# Mutating an antibody Fv against a candidate ThiS protein

The target was a candidate ThiS protein from Burkholderiales: MIAITLNHERVPLEDGATLASLIASLPEAPAALATAVNGDFVPRARRPEVVLRDGDAVMTFEPITGG

The starting Fv, numbered sequentially along each chain: VH: QVQLQQSGTELVMPGASVKMSCKASGYTFTEYAMHWVKQRPGQGLEWIGSIRTSSGSTSHNEKFKGKATLTVDESSSTAYMQLSSLTSEDSAVYFCSRLGEAFRYFDYWGQGTSVTVSS VL: DIVLTQSPAILSVSPGERVSFSCRASQNVSHYLHWYQQRTNESPRLIIKYASQLASGIPSRFSGSGSGTDFTLSINSVESEDIADYYCQQSYKSSYTFGGGTKLELK

A model of the two together, with the target as the first chain:
């Protein structure tokens, strides 16, 4: 069991959880979700390769439009 | 200062329909789904379903498919739930609720709309 | 659906006593179990998230423990303001379910 932060909220995860598995588990994640781990952007195609570790900071973003 | 303001008490006849509202403020309405929860007197809470406010896409507890219809009006930041074919089992308080930032728990709740189906 | 069974249905205690609420899940929900307090004529209020994390603004006399299928909410010294119904809720699956509740009352 590890703990990470998702959008500043502390979330427990099983050992070996990936960014892909975390994002897939979110019931309401927007389809155009962008993600970063410890400040580094991670493209959707790379999410399965990112194994999360205790203390990792995960942020989700929606694309910003100029309006 | 997230706030969910629900419409007032409804007294309705069996077999009729009722539509209630939940007006959201204090956050970007289209970024979070709206959820609905039923509470009958002296009984627990039941999740009814949710609606993605940006698309109108819905998910329902199987028990409430065909009973509850969820809609939104994005321009007024308002979600609606319509209950159809009312029976005494539908007499309850109905809450709208929004999940927290990690989308795992019900962090913000409306004050509830009481529905009484006359017997 | 994941069934959450809360026991007992009613807890009667004196002020200052320690009390524990039980929630058992019909299948493993990991740590994705949350507790709510609901006072008479009020909306539910989150008190414990992720089995053991105290929600913002909740007094430290509240605590939670457990993982998997067996979960406990505790109040180490009950105060009159704690008189309420208490519910557990799982978010292991997006088909969220709640327990049937436990009513806390004073003797």
């Amino acid at each position: 069991m590890i703990a990470i932060t998702l959008n500043h909220e502390r979330v427990p995860l099983e050992d070996g959880a990936t960014l892909a598995s975390l994002i897939a588990s979110l019931p309401e994640a927007p389809a155009a979700l962008a993600t970063a781990v410890n400040g580094d952007f991670v493209p959707r195609a790379r999410r399965p390769e990112v194994v999360l570790r205790d203390g990792d900071a995960v942020m989700t973003f929606e694309p910003i439009t100029g309006g | 200062q997230v706030q969910l303001q629900q419409s007032g008490t409804e007294l309705v006849m069996p077999g009729a329909s009722v539509k209630m509202s939940c007006k959201a403020s204090g956050y970007t309405f289209t970024e979070y789904a709206m959820h609905w929860v039923k509470q009958r007197p002296g009984q627990g809470l039941e999740w009814i379903g949710s609606i993605r406010t940006s698309s109108g896409s819905t998910s329902h507890n199987e028990k409430f498919k065909g009973k509850a219809t969820l809609t939104v009006d994005e321009s007024s930041s308002t979600a609606y739930m319509q209950l159809s074919s009312l029976t005494s089992e539908d007499s309850a308080v109905y809450f709208c609720s929004r999940l927290g930032e990690a989308f795992r728990y019900f962090d913000y709740w409306g004050q509830g709309t009481s529905v009484t189906v006359s017997s | 659906d994941i069934v959450l069974t809360q026991s007992p249905a009613i807890l009667s205690v004196s002020p200052g006593e320690r009390v524990s609420f039980s929630c058992r899940a019909s299948q493993n929900v990991s740590h994705y179990l949350h507790w709510y307090q609901q006072r008479t004529n009020e909306s539910p209020r989150l008190i414990i998230k992720y089995a053991s994390q105290l929600a913002s603004g909740i007094p430290s006399r509240f605590s939670g423990s457990g993982s998997g299928t067996d979960f406990t909410l505790s109040i180490n010294s009950v105060e009159s303001e704690d008189i309420a119904d208490y519910y557990c809720q799982q978010s292991y699956k997006s088909s969220y379910t709640f327990g049937g509740g436990t009513k806390l009352e004073l003797k």

None of these binders was made or assayed; structures and binding effects alike are predictions.

## Variant 1

Heavy-chain F103Y was combined with light-chain S95P and Y96R. The starting design could not be placed reliably on the target, so the old residues had no assignable contacts. With these mutations, predicted binding improved greatly, and the variant became the parent.

Heavy-chain Tyr103 lay against target Leu6, Leu26 and Thr60 and hydrogen-bonded to the threonine. Light-chain Arg96 met target Pro27 and formed a salt bridge with Glu28, while light-chain Pro95 made no lasting contact. A hydroxyl-bearing ring and a complementary charge plausibly suited these patches, though no mutation was isolated.

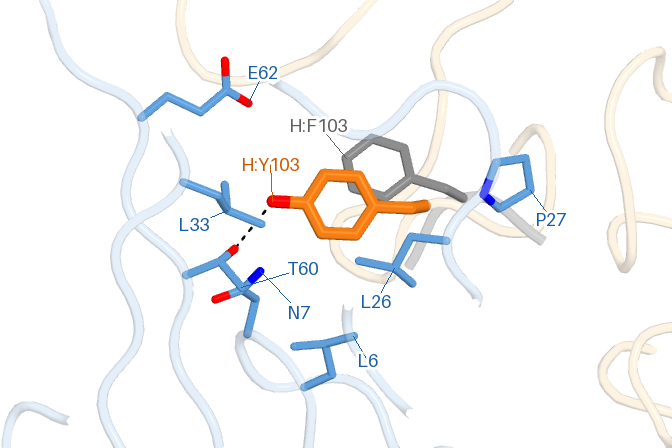
Heavy-chain F103Y near target Leu6, Leu26 and Thr60, with the old side chain gray, the new one orange and target residues blue. Only one of the repeated predictions is pictured each time, with dashes for its possible hydrogen bonds; only those that persist from model to model count as bonds in the text.

## Variant 2

Heavy-chain S54D and A102G came with light-chain S94L. Heavy-chain Ser54 had hydrogen-bonded to target Glu62, and light-chain Ser94 to target Glu28. Heavy-chain Ala102 had rested on target Leu6 and Glu9, its backbone bonding to the latter. The predicted effect was strongly unfavorable, and the parent was kept.

No reliable pose emerged, so contacts could not explain the loss.

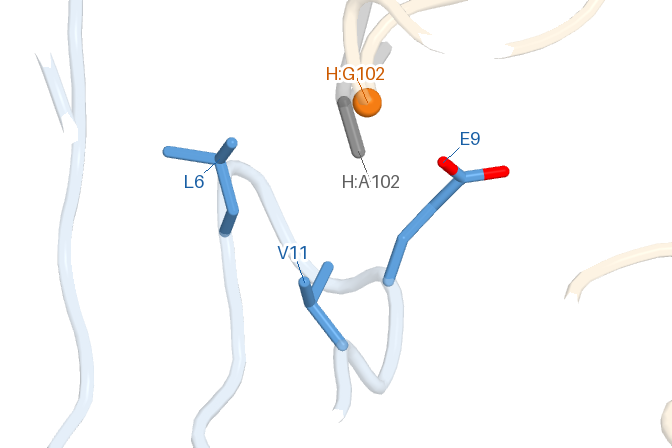
Heavy-chain A102G beside target Leu6, Glu9 and Val11.

## Variant 3

Heavy-chain S54D and A102G, at the contacts with target Glu62, Leu6 and Glu9, were joined by light-chain S91G, whose serine had only grazed target Pro27. Computed affinity fell sharply, and the parent stayed.

Heavy-chain Asp54 put a negative charge beside target Glu62, suggesting repulsion. Both new glycines made only faint contact.

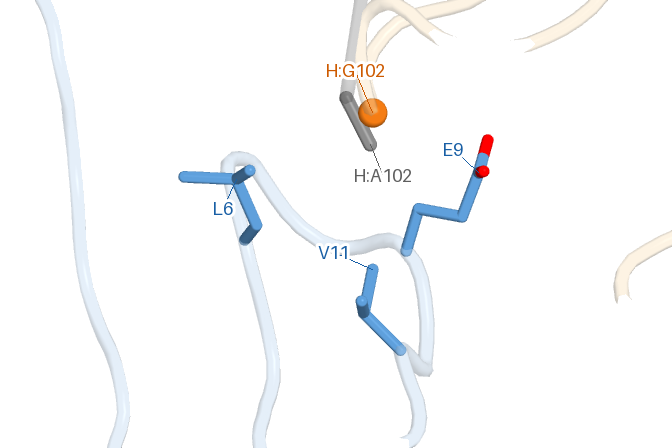
Heavy-chain A102G with target Leu6, Glu9 and Val11.

## Variant 4

Heavy-chain A102G and light-chain S94L recurred with light-chain Y92H, whose tyrosine had brushed target Ser25. The model indicated that binding would be badly compromised, so none was kept.

Light-chain His92 had no stable contact, and heavy-chain Gly102 only faint ones. Light-chain Leu94 touched target Pro27 and Glu28 without the serine's hydrogen bond, and heavy-chain Trp47 and Ser59 lost contact with that glutamate. Disruption around target Glu28 was a likely cause.

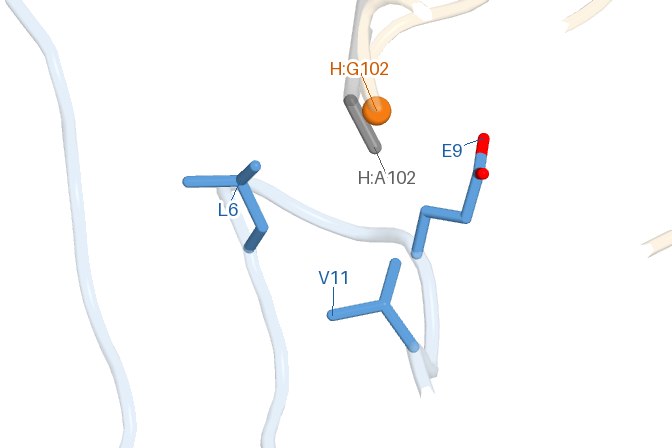
Target Leu6, Glu9 and Val11 around heavy-chain A102G.

## Variant 5

Heavy-chain G100K accompanied light-chain Q53Y and R96F. The glycine had no steady partner, the glutamine had skimmed target Arg10 and Pro12, and the arginine had held the salt bridge to target Glu28. When these entered the parent, predicted binding was greatly weakened, and they were dropped.

The variant could not be placed with confidence. Removing the salt bridge may have contributed, but the other mutations could not be excluded.

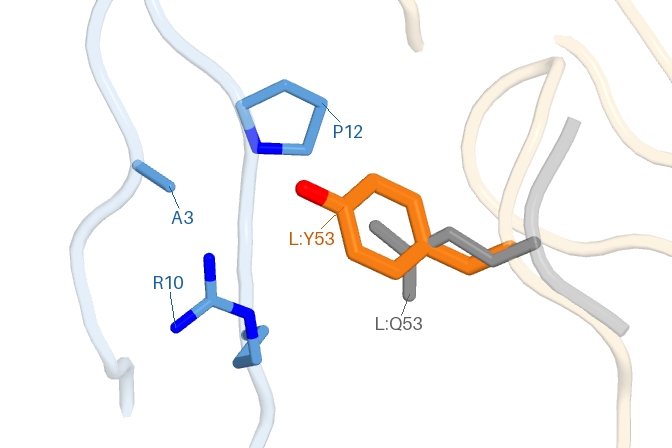
Light-chain Q53Y near target Ala3, Arg10 and Pro12.

## Variant 6

The light chain received Y32E, Y50W and Q53K. Its Tyr32 had hydrogen-bonded to the backbone of target Pro12, its Tyr50 had covered target Val11 and Pro12, and its Gln53 had lightly touched target Arg10 and Pro12. The computed effect was highly unfavorable, leaving the parent in place.

Again there was no trustworthy pose. Aromatic rings often sit well against proline, so replacing both tyrosines may have spoiled that fit.

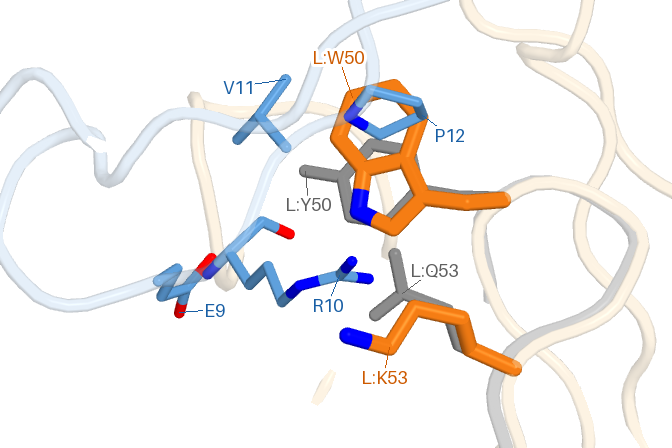
Light-chain Y50W and Q53K, laid onto the parent's pose, near target Glu9, Arg10, Val11 and Pro12.

## Variant 7

Heavy-chain Y105N and light-chain Y32A and S94I replaced residues that had hydrogen-bonded to target Glu9, the Pro12 backbone and Glu28, respectively. Affinity was predicted to decrease steeply, and the parent was retained.

Heavy-chain Asn105 kept its bond, and light-chain Gln53 gained one to the backbone of target Arg10. However, light-chain Ala32 lost steady contact, and light-chain Ile94 offered only packing against target Pro27 and Glu28. The missing hydrogen bonds probably outweighed the gain.

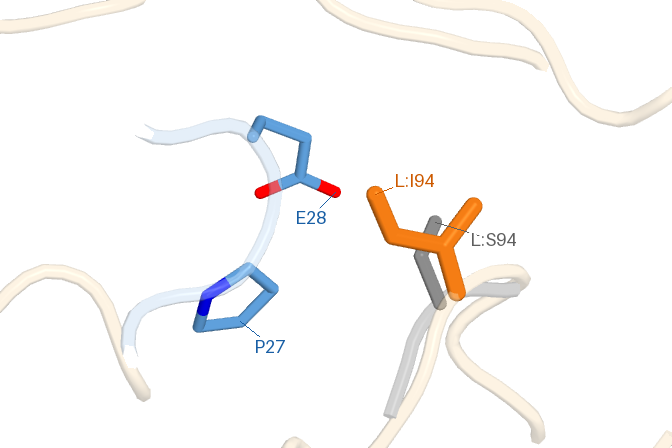
Light-chain S94I beside target Pro27 and Glu28.

## Variant 8

Heavy-chain S54D alone replaced the serine bonded to target Glu62. In the model, binding was severely compromised, and the mutation was discarded.

The aspartate sat close to that glutamate, and light-chain Ser94 stopped packing against target Glu28. Trading a hydrogen-bond donor for a like charge was the likely fault, and could have accounted for much of the loss in variants 2 and 3.

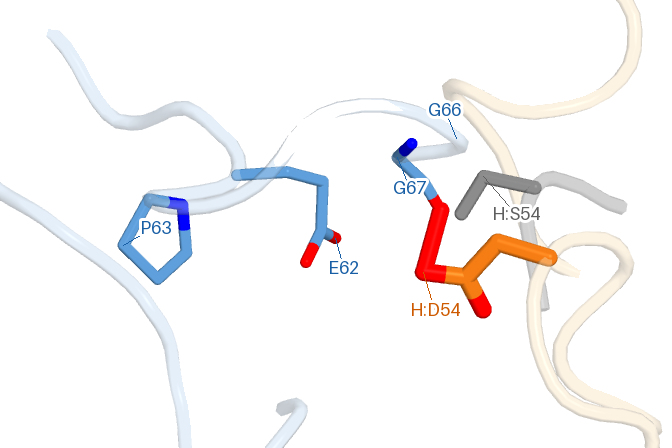
Heavy-chain S54D near target Glu62, Pro63, Gly66 and Gly67.

## Variant 9

Heavy-chain E101R came with light-chain Y50D and Q53Y. The glutamate had bonded through its backbone to target Asn7, the tyrosine had lain on target Val11 and Pro12, and the glutamine had grazed target Arg10 and Pro12. Introducing them weakened predicted binding, so the parent stayed.

Heavy-chain Arg101 and light-chain Tyr53 added hydrogen bonds to target Asn7 and Arg10, respectively, but light-chain Asp50 no longer reached target Val11. The heavy chain also gained contacts elsewhere while losing its bonds to target Glu62 (from Ser54) and the Ser25 backbone (from Arg104), plus its Tyr103 packing against target Thr60. The new contacts apparently did not repay the old.

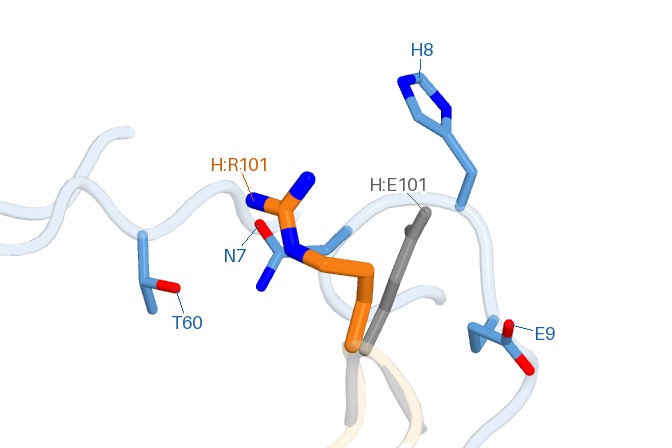
Heavy-chain E101R with target Asn7, His8, Glu9 and Thr60.

## Variant 10

Light-chain S94L alone removed the hydroxyl bonded to target Glu28. Its modelled effect was strongly unfavorable, and it was not carried forward.

As in variant 4, leucine contacted target Pro27 and Glu28, while heavy-chain Trp47 and Ser59 lost their hold on the glutamate. A bulky nonpolar group probably both crowded this carboxylate and denied it a donor, a reading also consistent with isoleucine in variant 7.

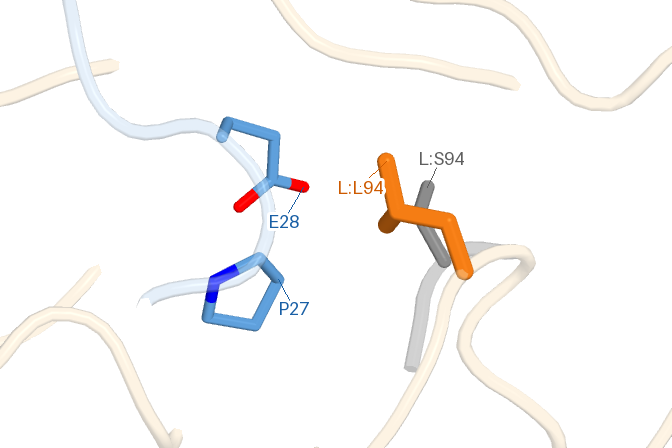
Light-chain S94L beside target Pro27 and Glu28.

## Variant 11

Heavy-chain Y105R was combined with light-chain S30R and Y32P. The old residues had, respectively, bonded to target Glu9, brushed Glu14 and bonded to the Pro12 backbone. Expected affinity dropped sharply, and the parent remained.

The arginines formed salt bridges with target Glu9 and Glu14, but light-chain Pro32 had no steady contact. Heavy-chain Tyr103 lost its packing against target Thr60, and heavy-chain Arg104 its bond to the target Ser25 backbone. Proline may have distorted its loop; whatever the cause, new salt bridges did not compensate.

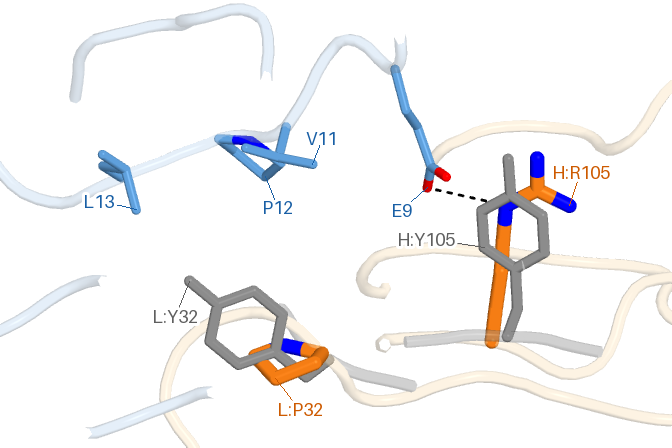
Heavy-chain Y105R and light-chain Y32P near target Glu9, Val11, Pro12 and Leu13.

## Variant 12

Heavy-chain Y105T replaced a tyrosine that had leaned on target Glu9 and hydrogen-bonded to it. The prediction was that binding would improve, and this variant became the parent.

The threonine scarcely reached target Glu9, but heavy-chain Tyr103 gained contact with target Pro30, and light-chain Gln53 bonded to the target Arg10 backbone. A smaller side chain may have let its neighbors settle closer. The same Gln53 bond had appeared with asparagine in variant 7, where other mutations could have masked a benefit.

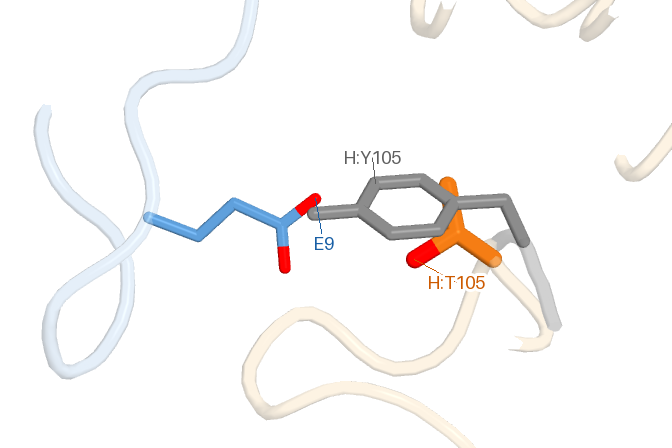
Heavy-chain Y105T beside target Glu9.

## Variant 13

Heavy-chain S50N enlarged a serine that had just reached target Glu28. When it was introduced, predicted binding was essentially unchanged, and the parent was kept.

Asparagine sat more fully against the glutamate but formed no hydrogen bond. Extra packing apparently added little at a residue already well surrounded.

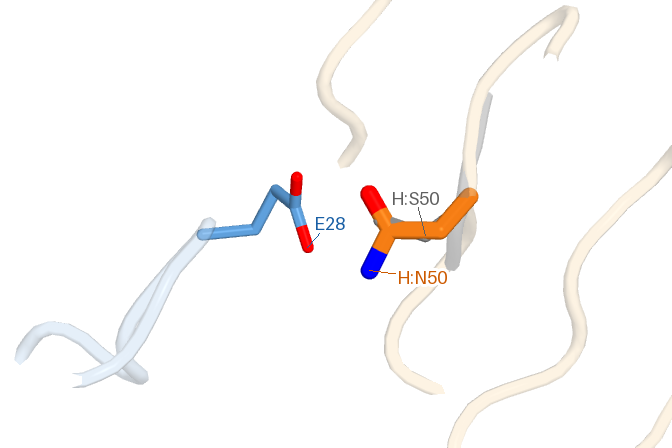
Heavy-chain S50N beside target Glu28.

## Variant 14

Heavy-chain A102G alone removed the methyl group resting on target Leu6 and Glu9. The computed effect was neutral, and alanine was retained.

Glycine lost that packing but preserved the backbone bond to target Glu9, which also gained a bond from heavy-chain Thr105. This suggested that the companion mutations drove the losses in variants 2 to 4, although those had a different parent.

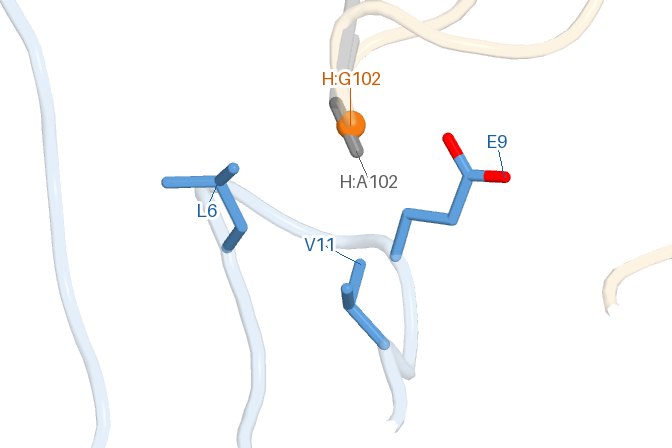
Heavy-chain A102G near target Leu6, Glu9 and Val11.

## Variant 15

Heavy-chain E101T and R104Q came with light-chain Y92L. The glutamate had hydrogen-bonded to target Asn7 and His8, and the arginine to the backbone and side chain of target Ser25, which the tyrosine had only skimmed. Predicted affinity decreased, and the parent stayed.

Heavy-chain Thr101 bonded to target Asn7 but not His8, while heavy-chain Gln104 and light-chain Leu92 made only glancing contact. Heavy-chain Ala102 lost its bond to target Glu9, and heavy-chain Tyr103 traded packing against target Pro30 and Thr60 for Ala29. Glutamine may have been too short to replace the arginine's bonds.

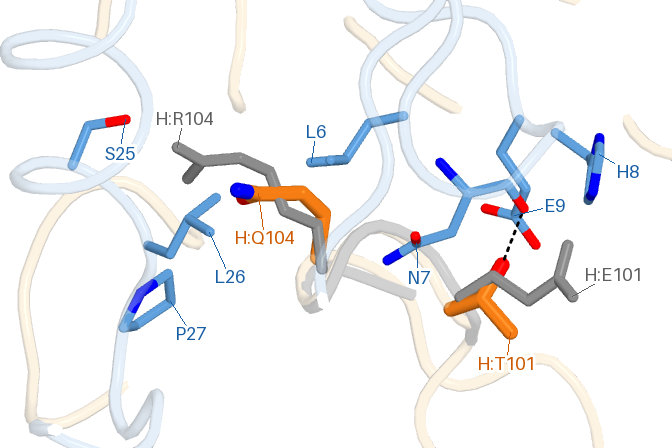
Heavy-chain E101T and R104Q with target Asn7, His8, Glu9, Ser25, Leu26 and Pro27.

## Variant 16

Heavy-chain S59A and E101T were combined with light-chain H31Y. The serine had touched target Glu28, the glutamate target Asn7 and His8, and the histidine target Met1 and Pro12. According to the model, binding would be about the same, so the parent was kept.

Heavy-chain Ala59 and light-chain Tyr31 preserved the packing, and light-chain Ser30 gained a bond to target Glu14. The bonds to target His8 and from heavy-chain Ala102 to target Glu9 vanished again. Their loss was tolerated here, making heavy-chain R104Q the likelier cause in variant 15, though it was never isolated.

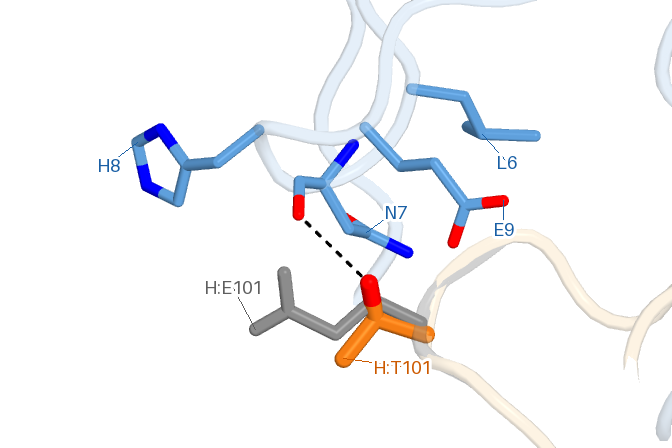
Heavy-chain E101T near target Leu6, Asn7, His8 and Glu9.

## The best design and what the target wants

Variant 12 was the best design, predicted to bind far better than the start. It carried heavy-chain F103Y and Y105T and light-chain S95P and Y96R: VH: QVQLQQSGTELVMPGASVKMSCKASGYTFTEYAMHWVKQRPGQGLEWIGSIRTSSGSTSHNEKFKGKATLTVDESSSTAYMQLSSLTSEDSAVYFCSRLGEAYRTFDYWGQGTSVTVSS VL: DIVLTQSPAILSVSPGERVSFSCRASQNVSHYLHWYQQRTNESPRLIIKYASQLASGIPSRFSGSGSGTDFTLSINSVESEDIADYYCQQSYKSPRTFGGGTKLELK

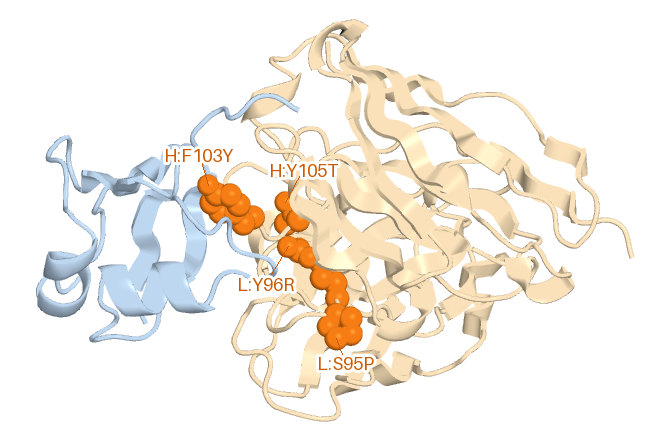
The final complex, with the target pale blue, the binder pale orange and side chains that differ from the start as orange spheres.

The predictions favored donors and positive charges at two target glutamates: light-chain Ser94 and Arg96 at Glu28, and heavy-chain Ser54 and Arg52 at Glu62. Single mutations argued most clearly against a bulky hydrophobe at light-chain 94 or an acid at heavy-chain 54, and for compact threonine over tyrosine at heavy-chain 105.

On the weaker evidence of combined mutations, they favored heavy-chain Tyr103 against target Leu6, Leu26, Pro30 and Thr60, the long reach of heavy-chain Arg104 to target Ser25, and light-chain Tyr32 and Tyr50 around target Pro12. Heavy-chain positions 50, 59, 101 and 102 and light-chain 31 tolerated some change. Variants that gave up these central contacts for new salt bridges or hydrogen bonds were predicted to bind less well.